# Editing a minibinder against phosphohistidine phosphatase

The target was phosphohistidine phosphatase from Rhodospirillales: MKTLFLLRHAKSSWDDPSLADHDRPLNARGEKAATLVGAYLGRHHAHIDLVLCSTALRAVETRKRVMTAIGTPYPPVEHERGLYLCGARTLLGRLRDAPDSATGLMLVAHNPDLHELANALTGSGDQGLRHALADKFPTGACAVMVFETLHWAELELGAGRLADFVQPRNLS

The starting binder was a helical design of 65 residues: SEAEALREAEAIAEEVKSRRRARKGGASKEDIATDNPLWGQLRVLLKAARTEKLHREIVKVMDSL

This is the structural model for those sequences.
């Protein structure tokens, strides 16, 4: 059994027009949202063995706050430029290359890539969660999917059960 | 031109939002497949952006989706 955490980076700042998109930080609301999402994931005893993270600053800052709020032990984190606005197909290929020793895998990346990927992977789950995911994948949201596979290389479209869809606006 | 590319990106995003409104009340595999060419068009515009300013503006449009 494999659990996948698809995390869209939290809300970022547009205040400094001189910054390249890759270098835009979180804004204050995004920082708070990332911490709330992390605390929620920690309360549900999320076991994350590996984190794959876009190199964009907003993704790095989101991952750091989420993992800090989940708490120890901290898994290995791989920051990869290839995850930056790369398309859902590239994300899927990277997931399929993940080591099978990672039974809880988090991917921190961007829309529309994550939204497309999440919709393509989901084949079952609570109808309310599935409708919410299909509608929108907001900044800071995390889709939690369970696959009955033993190997990430066997990850198939439509095989994911949507176990949770965490949205910052639903957390206090 | 950059203005034309940005207007094109905004028009594509509006079409995505319009299709989402039309299928409101549930997502289907068919509805999701209908959006895929529009996502592809936005990605082409993003890759073709020759300035950081245009790239950043197109990302802002994509972030609304």
């Amino acid at each position: 059994m494999k659990t996948l955490f698809l995390l869209r980076h939290a809300k970022s700042s547009w205040d400094d027009p001189s910054l390249a998109d890759h270098d835009r930080p979180l804004n204050a609301r995004g920082e708070k949202a990332a911490t709330l999402v992390g605390a929620y994931l920690g309360r549900h005893h999320a076991h994350i063995d590996l984190v794959l993270c876009s190199t964009a600053l907003r993704a790095v800052e989101t991952r750091k706050r989420v993992m800090t709020a989940i708490g120890t032990p901290y898994p290995p984190v791989e920051h990869e430029r290839g995850l930056y606005l790369c398309g859902a197909r590239t994300l899927l290929g990277r997931l399929r290359d993940a080591p099978d020793s990672a039974t809880g895998l988090m991917l921190v990346a961007h829309n529309p890539d994550l939204h497309e990927l999440a919709n393509a992977l989901t084949g079952s789950g609570d109808q309310g969660l599935r409708h919410a995911l299909a509608d929108k994948f907001p900044t800071g949201a995390c889709a939690v999917m369970v696959f009955e596979t033993l190997h990430w290389a066997e990850l198939e479209l439509g095989a994911g059960r949507l176990a949770d869809f965490v949205q910052p606006r639903n957390l206090s | 031109s950059e203005a034309e590319a940005l207007r094109e990106a905004e028009a594509i995003a509006e079409e995505v939002k319009s299709r989402r409104r039309a299928r409101k009340g549930g997502a289907s595999k068919e509805d999701i497949a209908t959006d895929n060419p529009l996502w592809g068009q936005l990605r082409v515009l993003l890759k073709a952006a020759r300035t950081e300013k245009l790239h950043r503006e197109i990302v802002k449009v994509m972030d609304s989706l």

The target site included loops bearing Arg8, Trp14, Asp21 and Leu85, alongside a helical stretch bearing Pro112, Asp113, His115 and Glu116. Ala88 and Arg89 added to this mixture of nonpolar and charged surface. The binder met it mainly through its second and third helices.

All structures and outcomes here were computed, and none was confirmed by experiment. Each candidate was made from, and compared with, the best design so far, called the template.

## 1. R43M

In the binder's second helix, Arg43 lay against target Gly87 and formed salt bridges with target Asp113 and Glu116. With methionine there, predicted binding was about the same, and the template stayed. Met43 rested on target Pro112, so new nonpolar contact may have offset the lost charge pairing.

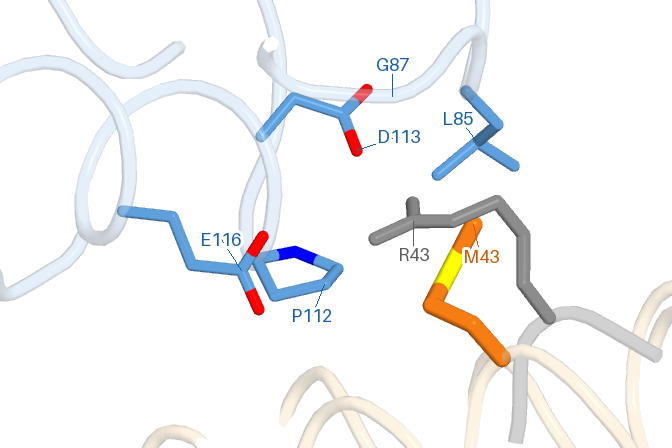
R43M near target Leu85, Pro112, Asp113 and Glu116, with the old side chain gray, the new one orange and target residues blue. Each close-up shows one of several predicted models, with close polar atoms joined by dashes; the text follows the consensus of the predictions, so the two can differ.

## 2. R20Y/K60I

Binder Arg20, in the first helix, grazed target His115 and Asp135, while Lys60, in the third, leaned on target Trp14. The modelled interaction became far weaker, and both edits were dropped. The binder sat differently, with Tyr20 against target Lys11 and Trp14, and Ile60 against target Asp21 and Leu85. Replacing two charges with hydrophobic groups may have favored this rearrangement, but neither edit was isolated.

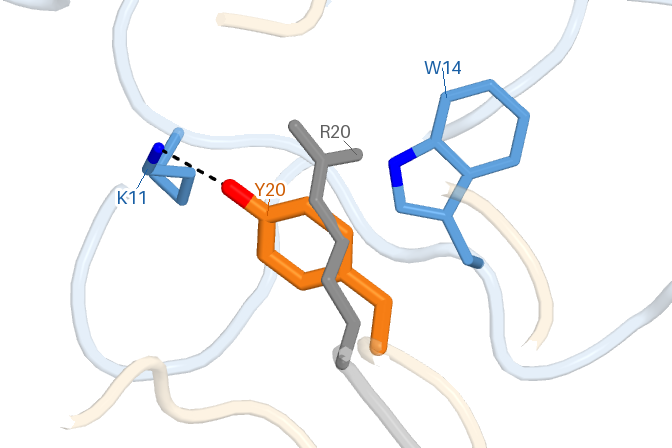
R20Y near target Lys11 and Trp14, with the old binder laid onto the new pose.

## 3. E52N/V59L

Both edits fell in the binder's third helix, where Glu52 touched target Ala20 and hydrogen-bonded to the backbone of target Asp21, a residue Val59 also contacted. Predicted binding weakened, so the template was retained. Leu59 still met Asp21, but the shorter Asn52 had no stable partner, and binder Leu46 lost target Leu85. The cost could not be assigned to either edit alone.

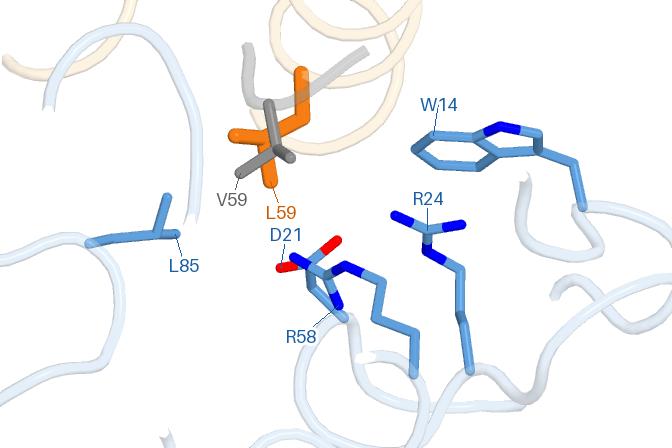
V59L among target Trp14, Asp21, Arg24 and Leu85.

## 4. W39I

Trp39, in the binder's second helix, lay against target Pro112 and Glu116. Isoleucine made the modelled interaction stronger, and this candidate became the template.

Ile39 kept both partners while the binder shifted. Binder Thr34, Arg43 and Val59 gained contacts with target Ala88, Cys86 and Leu85, respectively, although Arg43 lost its salt bridge to Glu116. The smaller hydrophobic side chain probably let neighboring parts of the binder settle more favorably.

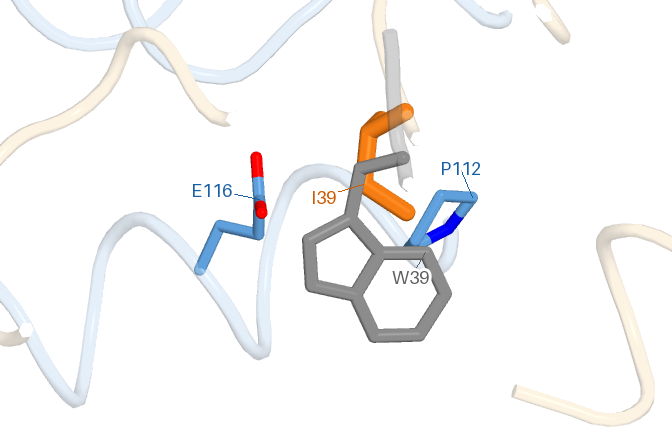
W39I beside target Pro112 and Glu116.

## 5. N36H/D63N

Asn36, in a binder loop, only brushed target Glu116, whereas Asp63, in the third helix, held target Arg8 through a salt bridge and a backbone hydrogen bond. The pair gave weaker predicted binding and was discarded. In the altered pose, His36 had no lasting contact and Asn63 merely skimmed target Pro112 and His115. Losing the charge that paired with Arg8 was a plausible cause, though N36H may have contributed.

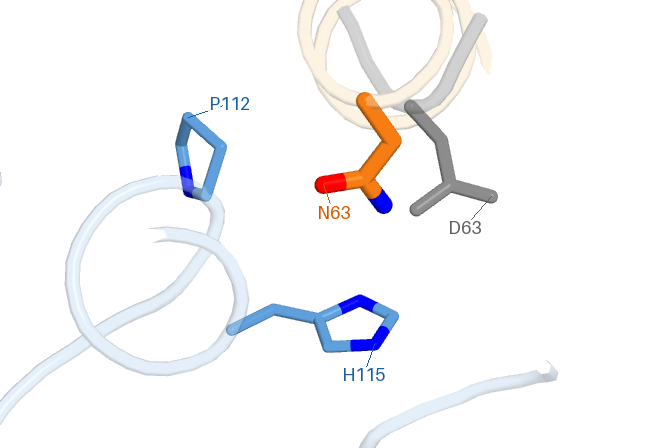
D63N near target Pro112 and His115, with the old binder superimposed on the new pose.

## 6. R43L

Binder Arg43 now touched target Cys86, hydrogen-bonded to the backbone of target Leu85 and paired with target Asp113. Leucine left the modelled interaction essentially unchanged and was not adopted. Leu43 made only glancing contact with target Leu85, Gly87 and Asp113. Arginine's polar bonds apparently brought little net benefit, perhaps because a charged group must shed water to form them.

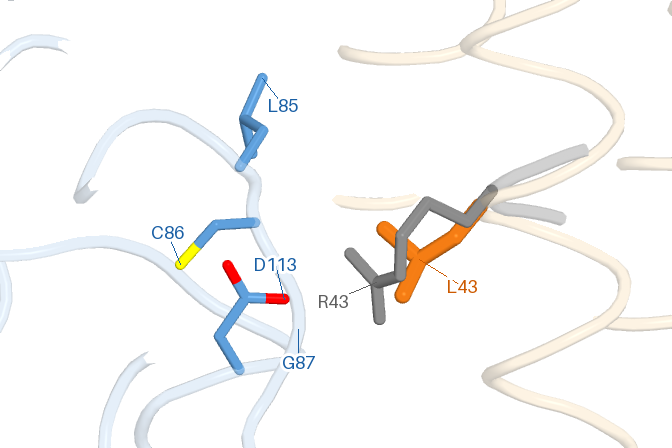
R43L beside target Leu85, Cys86, Gly87 and Asp113.

## 7. A27P

Ala27, in a binder loop, lay just within reach of target Arg130. Predicted binding held steady with proline, leaving the template in place. Pro27 rested against target Ala134, but neither this contact nor proline's restricted backbone brought an evident gain.

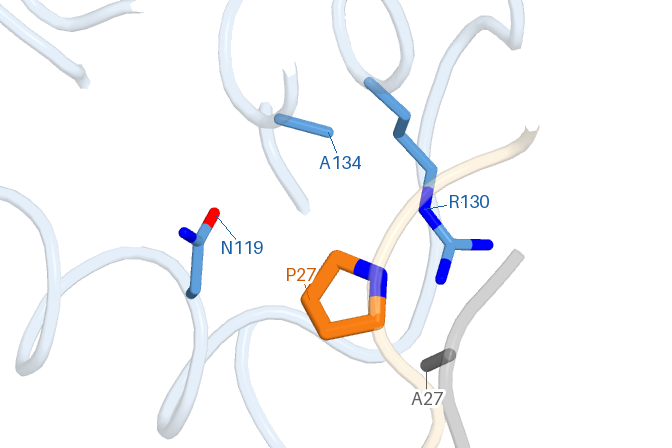
A27P near target Asn119, Arg130 and Ala134.

## 8. A27S

The same binder alanine, with its faint contact to target Arg130, was changed to serine. There was no appreciable change in the modelled interaction, and alanine stayed. Ser27 found no consistent partner, suggesting that its hydroxyl remained in water.

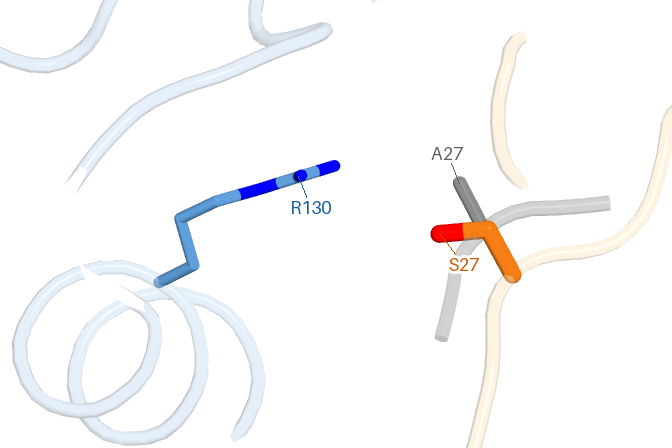
A27S near target Arg130.

## 9. E52V

Valine replaced binder Glu52, which touched target Ala20 and hydrogen-bonded to the backbone of target Asp21. The candidate roughly matched the template in predicted binding and was not kept. Val52 only grazed target Leu19 and Ala20, while binder Thr34 gained a backbone hydrogen bond with target Arg89. Either the glutamate's bond mattered little or the new one compensated.

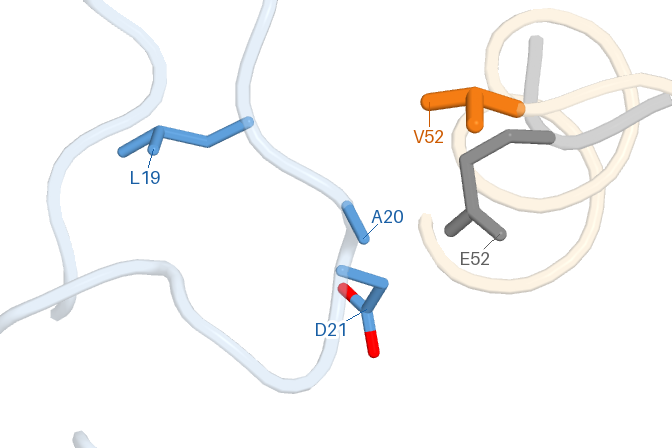
E52V beside target Leu19, Ala20 and Asp21.

## 10. E52N

Binder Glu52, with the same contacts to target Ala20 and Asp21, next became asparagine. The modelled interaction was about as strong as before, so the template stood. Asn52 retained Ala20 without the hydrogen bond, which again looked dispensable. This cast doubt on E52N as the sole cause of candidate 3's decline, although that template had been different.

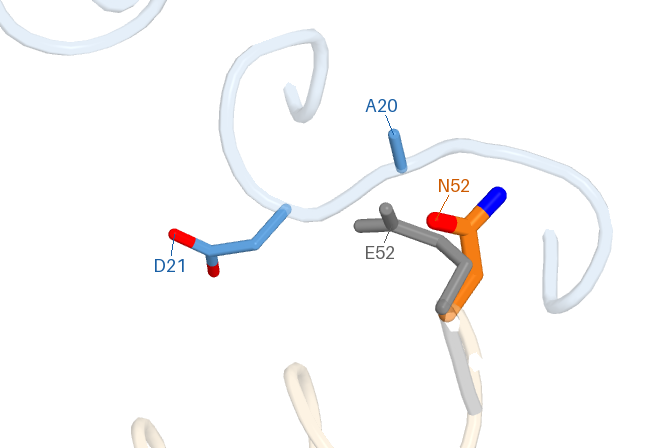
E52N beside target Ala20 and Asp21.

## 11. T34E

Thr34, in a binder loop, nestled against target Ala88 and Arg89. Glutamate weakened predicted binding and was rejected. Despite its opposite charge, Glu34 scarcely reached Arg89, and it lost Ala88. Gains elsewhere, including a salt bridge from binder Arg20 to target Glu116, did not make up the difference. A compact side chain seemed to fit this spot better than a long, charged one.

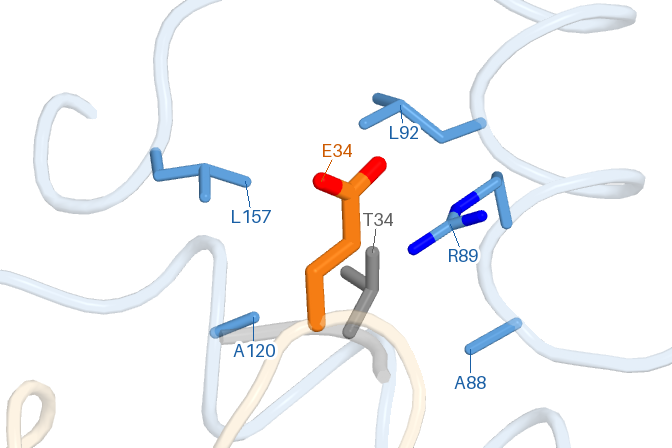
T34E among target Ala88, Arg89, Leu92 and Leu157.

## 12. D31L/I32M

In the binder's loop, Asp31 lightly touched target Asn119, and Ile32 brushed target Ala120 and Leu157. Changing both made little difference to the modelled interaction, and neither edit was carried forward. Leu31 had no persistent contact, and Met32 only skimmed Asn119 and Ala120. The added hydrophobic surface probably stayed too exposed to help.

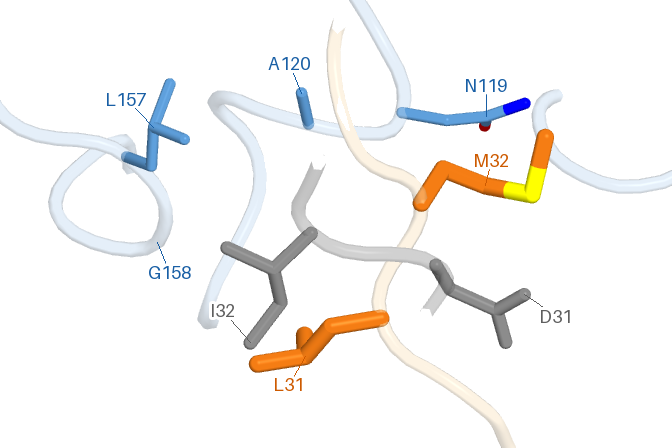
D31L/I32M near target Asn119, Ala120, Leu157 and Gly158.

## 13. V59I

Binder Val59 sat against target Asp21 and Leu85, and isoleucine lengthened it by one carbon. Predicted binding was weaker, so valine remained. Ile59 kept both partners, but binder Arg43 and Leu46 lost their packing against target Cys86 and Leu85, respectively. Extra bulk on a side chain branched close to the backbone may have nudged the second helix away.

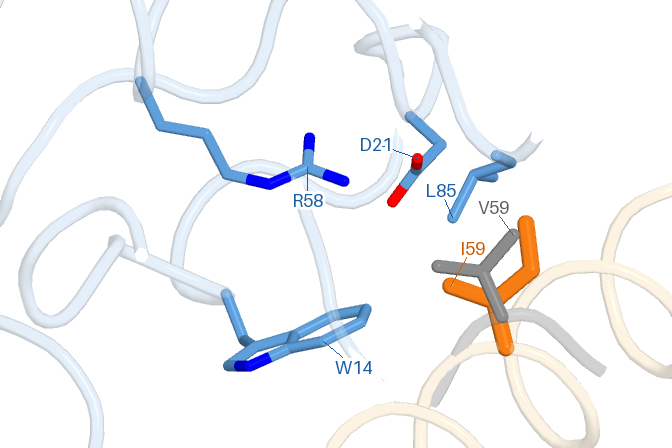
V59I among target Trp14, Asp21, Arg58 and Leu85.

## 14. R43Y/V59L

Binder Arg43 engaged target Leu85, Cys86 and Asp113, while Val59 contacted target Asp21 and Leu85. With tyrosine and leucine in their places, the modelled interaction grew stronger. Both edits joined W39I in the template.

Tyr43 lay against Leu85 and hydrogen-bonded to Asp113, while Leu59 kept Asp21. Binder Arg20 and Asn36 gained contacts with target Glu116, as did binder Asp63 with target Trp14. A ring tipped with a hydroxyl plausibly suited the adjoining nonpolar and acidic surfaces. However, neither edit was tested alone, and V59L had also appeared in the unfavorable candidate 3, so the credit belonged to the pair.

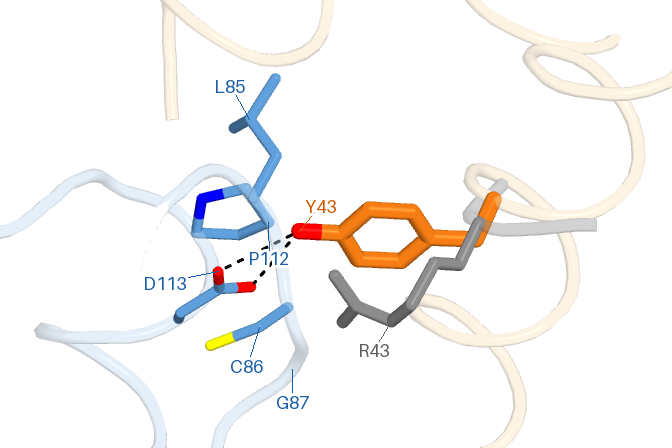
R43Y among target Leu85, Cys86, Pro112 and Asp113.

## 15. R20I

In this template, binder Arg20 lay against target His115, hydrogen-bonded to it and formed a salt bridge with target Glu116. Predicted binding became weaker with isoleucine, and arginine was kept. The binder adopted another pose, placing Ile20 on target Leu85 and Pro112. Isoleucine could supply neither polar bond, which suggested that these had helped orient the binder.

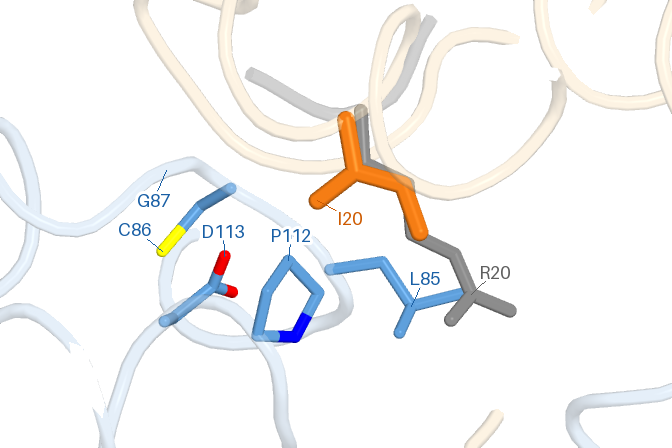
R20I near target Leu85, Pro112 and Asp113, with the old binder laid onto the new pose.

## 16. A27P

Proline was tried again at binder Ala27, which by now had no regular target contact. This time the modelled interaction weakened, and the edit was set aside. Pro27 met target Tyr84 in a different binding arrangement. The contacts did not explain the contrast with candidate 7, but the effect evidently depended on the template.

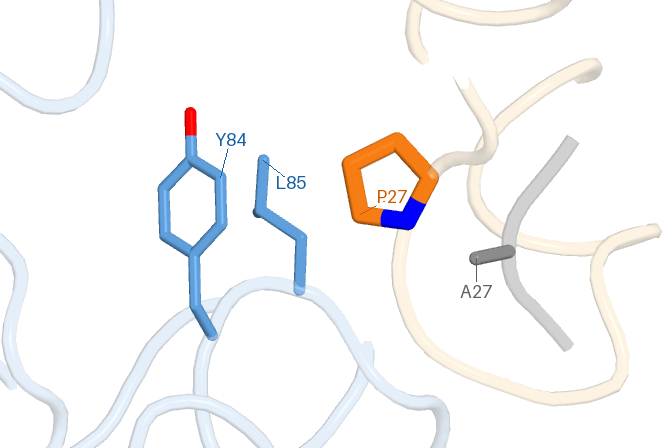
A27P near target Tyr84 and Leu85, with the old binder superimposed on the new pose.

## 17. M62L

Met62, late in the binder's third helix, rested on target Pro112. Leucine gave similar predicted binding and did not displace it. Leu62 preserved the contact, so either nonpolar side chain seemed adequate to cover the proline ring.

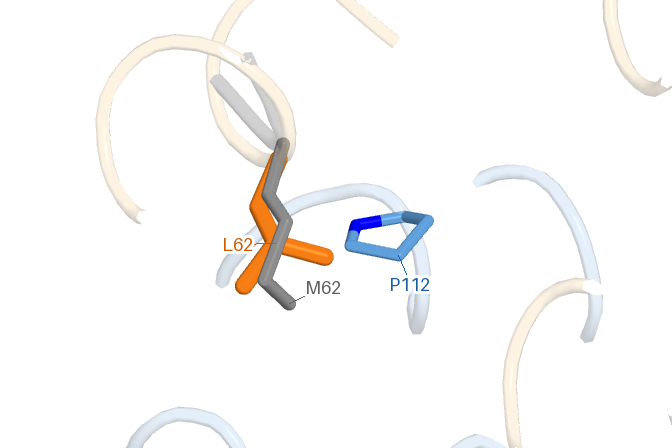
M62L beside target Pro112.

## 18. I39W/L65Q

Binder Ile39, against target Pro112 and Glu116, reverted to tryptophan. Glutamine replaced the terminal Leu65, which also touched Pro112 and made a backbone hydrogen bond to target Asn111. The result was a far weaker modelled interaction, and the template was retained.

Trp39 kept both partners and even added a hydrogen bond to Glu116, while Gln65 kept the backbone bond but lost Pro112. Candidate 4 had already favored isoleucine over tryptophan, and losing nonpolar contact at the terminus may have added to the cost. Their shares could not be separated.

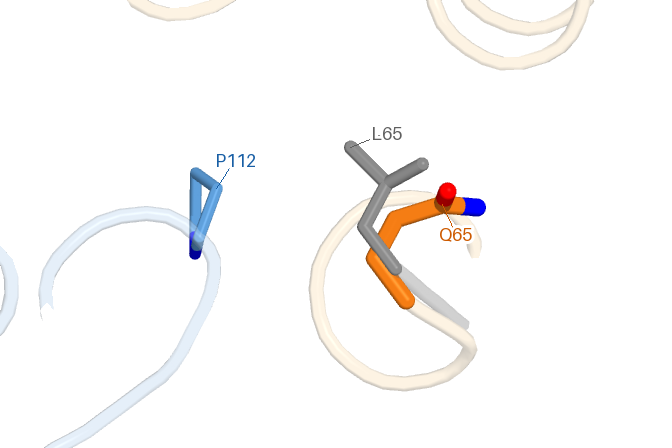
L65Q beside target Pro112.

## 19. A3E/V61I

Neither Ala3, in the binder's first helix, nor Val61, in its third, had a stable contact with the target. Predicted binding was practically unaltered, and the edits were not retained. Glu3 and Ile61 likewise stayed off the interface, which probably explained the lack of effect.

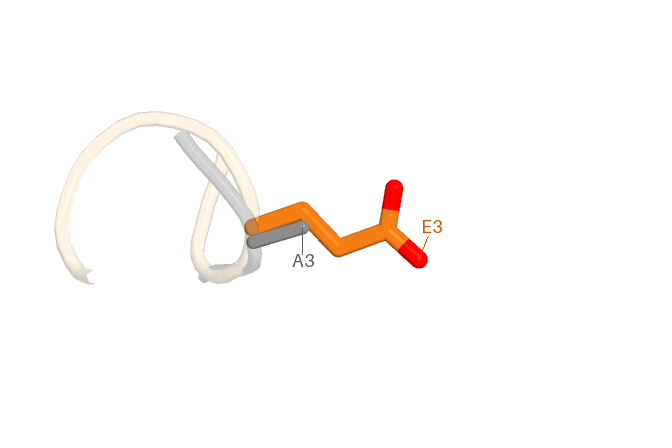
A3E, with no target residue close enough to be drawn.

## The final design and what the target favors

The best design was candidate 14, carrying W39I/R43Y/V59L: SEAEALREAEAIAEEVKSRRRARKGGASKEDIATDNPLIGQLYVLLKAARTEKLHREILKVMDSL

Its predicted binding was far stronger than that of the starting design, and its interface was modelled with confidence.

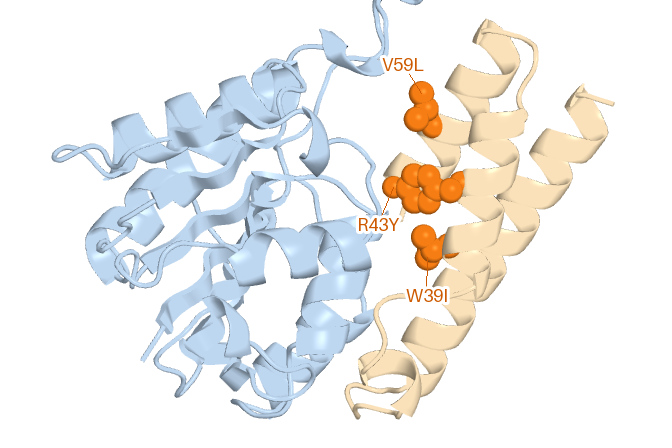
The final complex, with the target pale blue, the binder pale orange and side chains that differ from the start as orange spheres.

The predictions favored nonpolar cover around target Pro112, supplied by binder Ile39, Leu65 and either methionine or leucine at position 62. They also favored binder Tyr43 and Leu59 as a pair, with the tyrosine spanning target Leu85 and Asp113 and the leucine resting on target Asp21.

Around this center, the preferred model matched charges: binder Arg20 with target Glu116, binder Asp63 with target Arg8, and binder Asp35 with target Arg89. Of these, only Arg20 was edited alone. Compact binder Thr34 fitted against target Ala88 and Arg89, while the long side chains of binder Arg56 and Lys60 lay on target Trp14. Binder positions 3, 31, 32, 52 and 61 tolerated some change without benefit.

In the binder, the predictions argued against tryptophan at 39, glutamate at 34, isoleucine at 20 or 59 and, on the final template, proline at 27. Paired edits also suggested caution in removing the charges at 60 and 63 or making position 65 polar. Overall, they favored side chains sized to let their neighbors stay in contact, with the surrounding charge pairs preserved.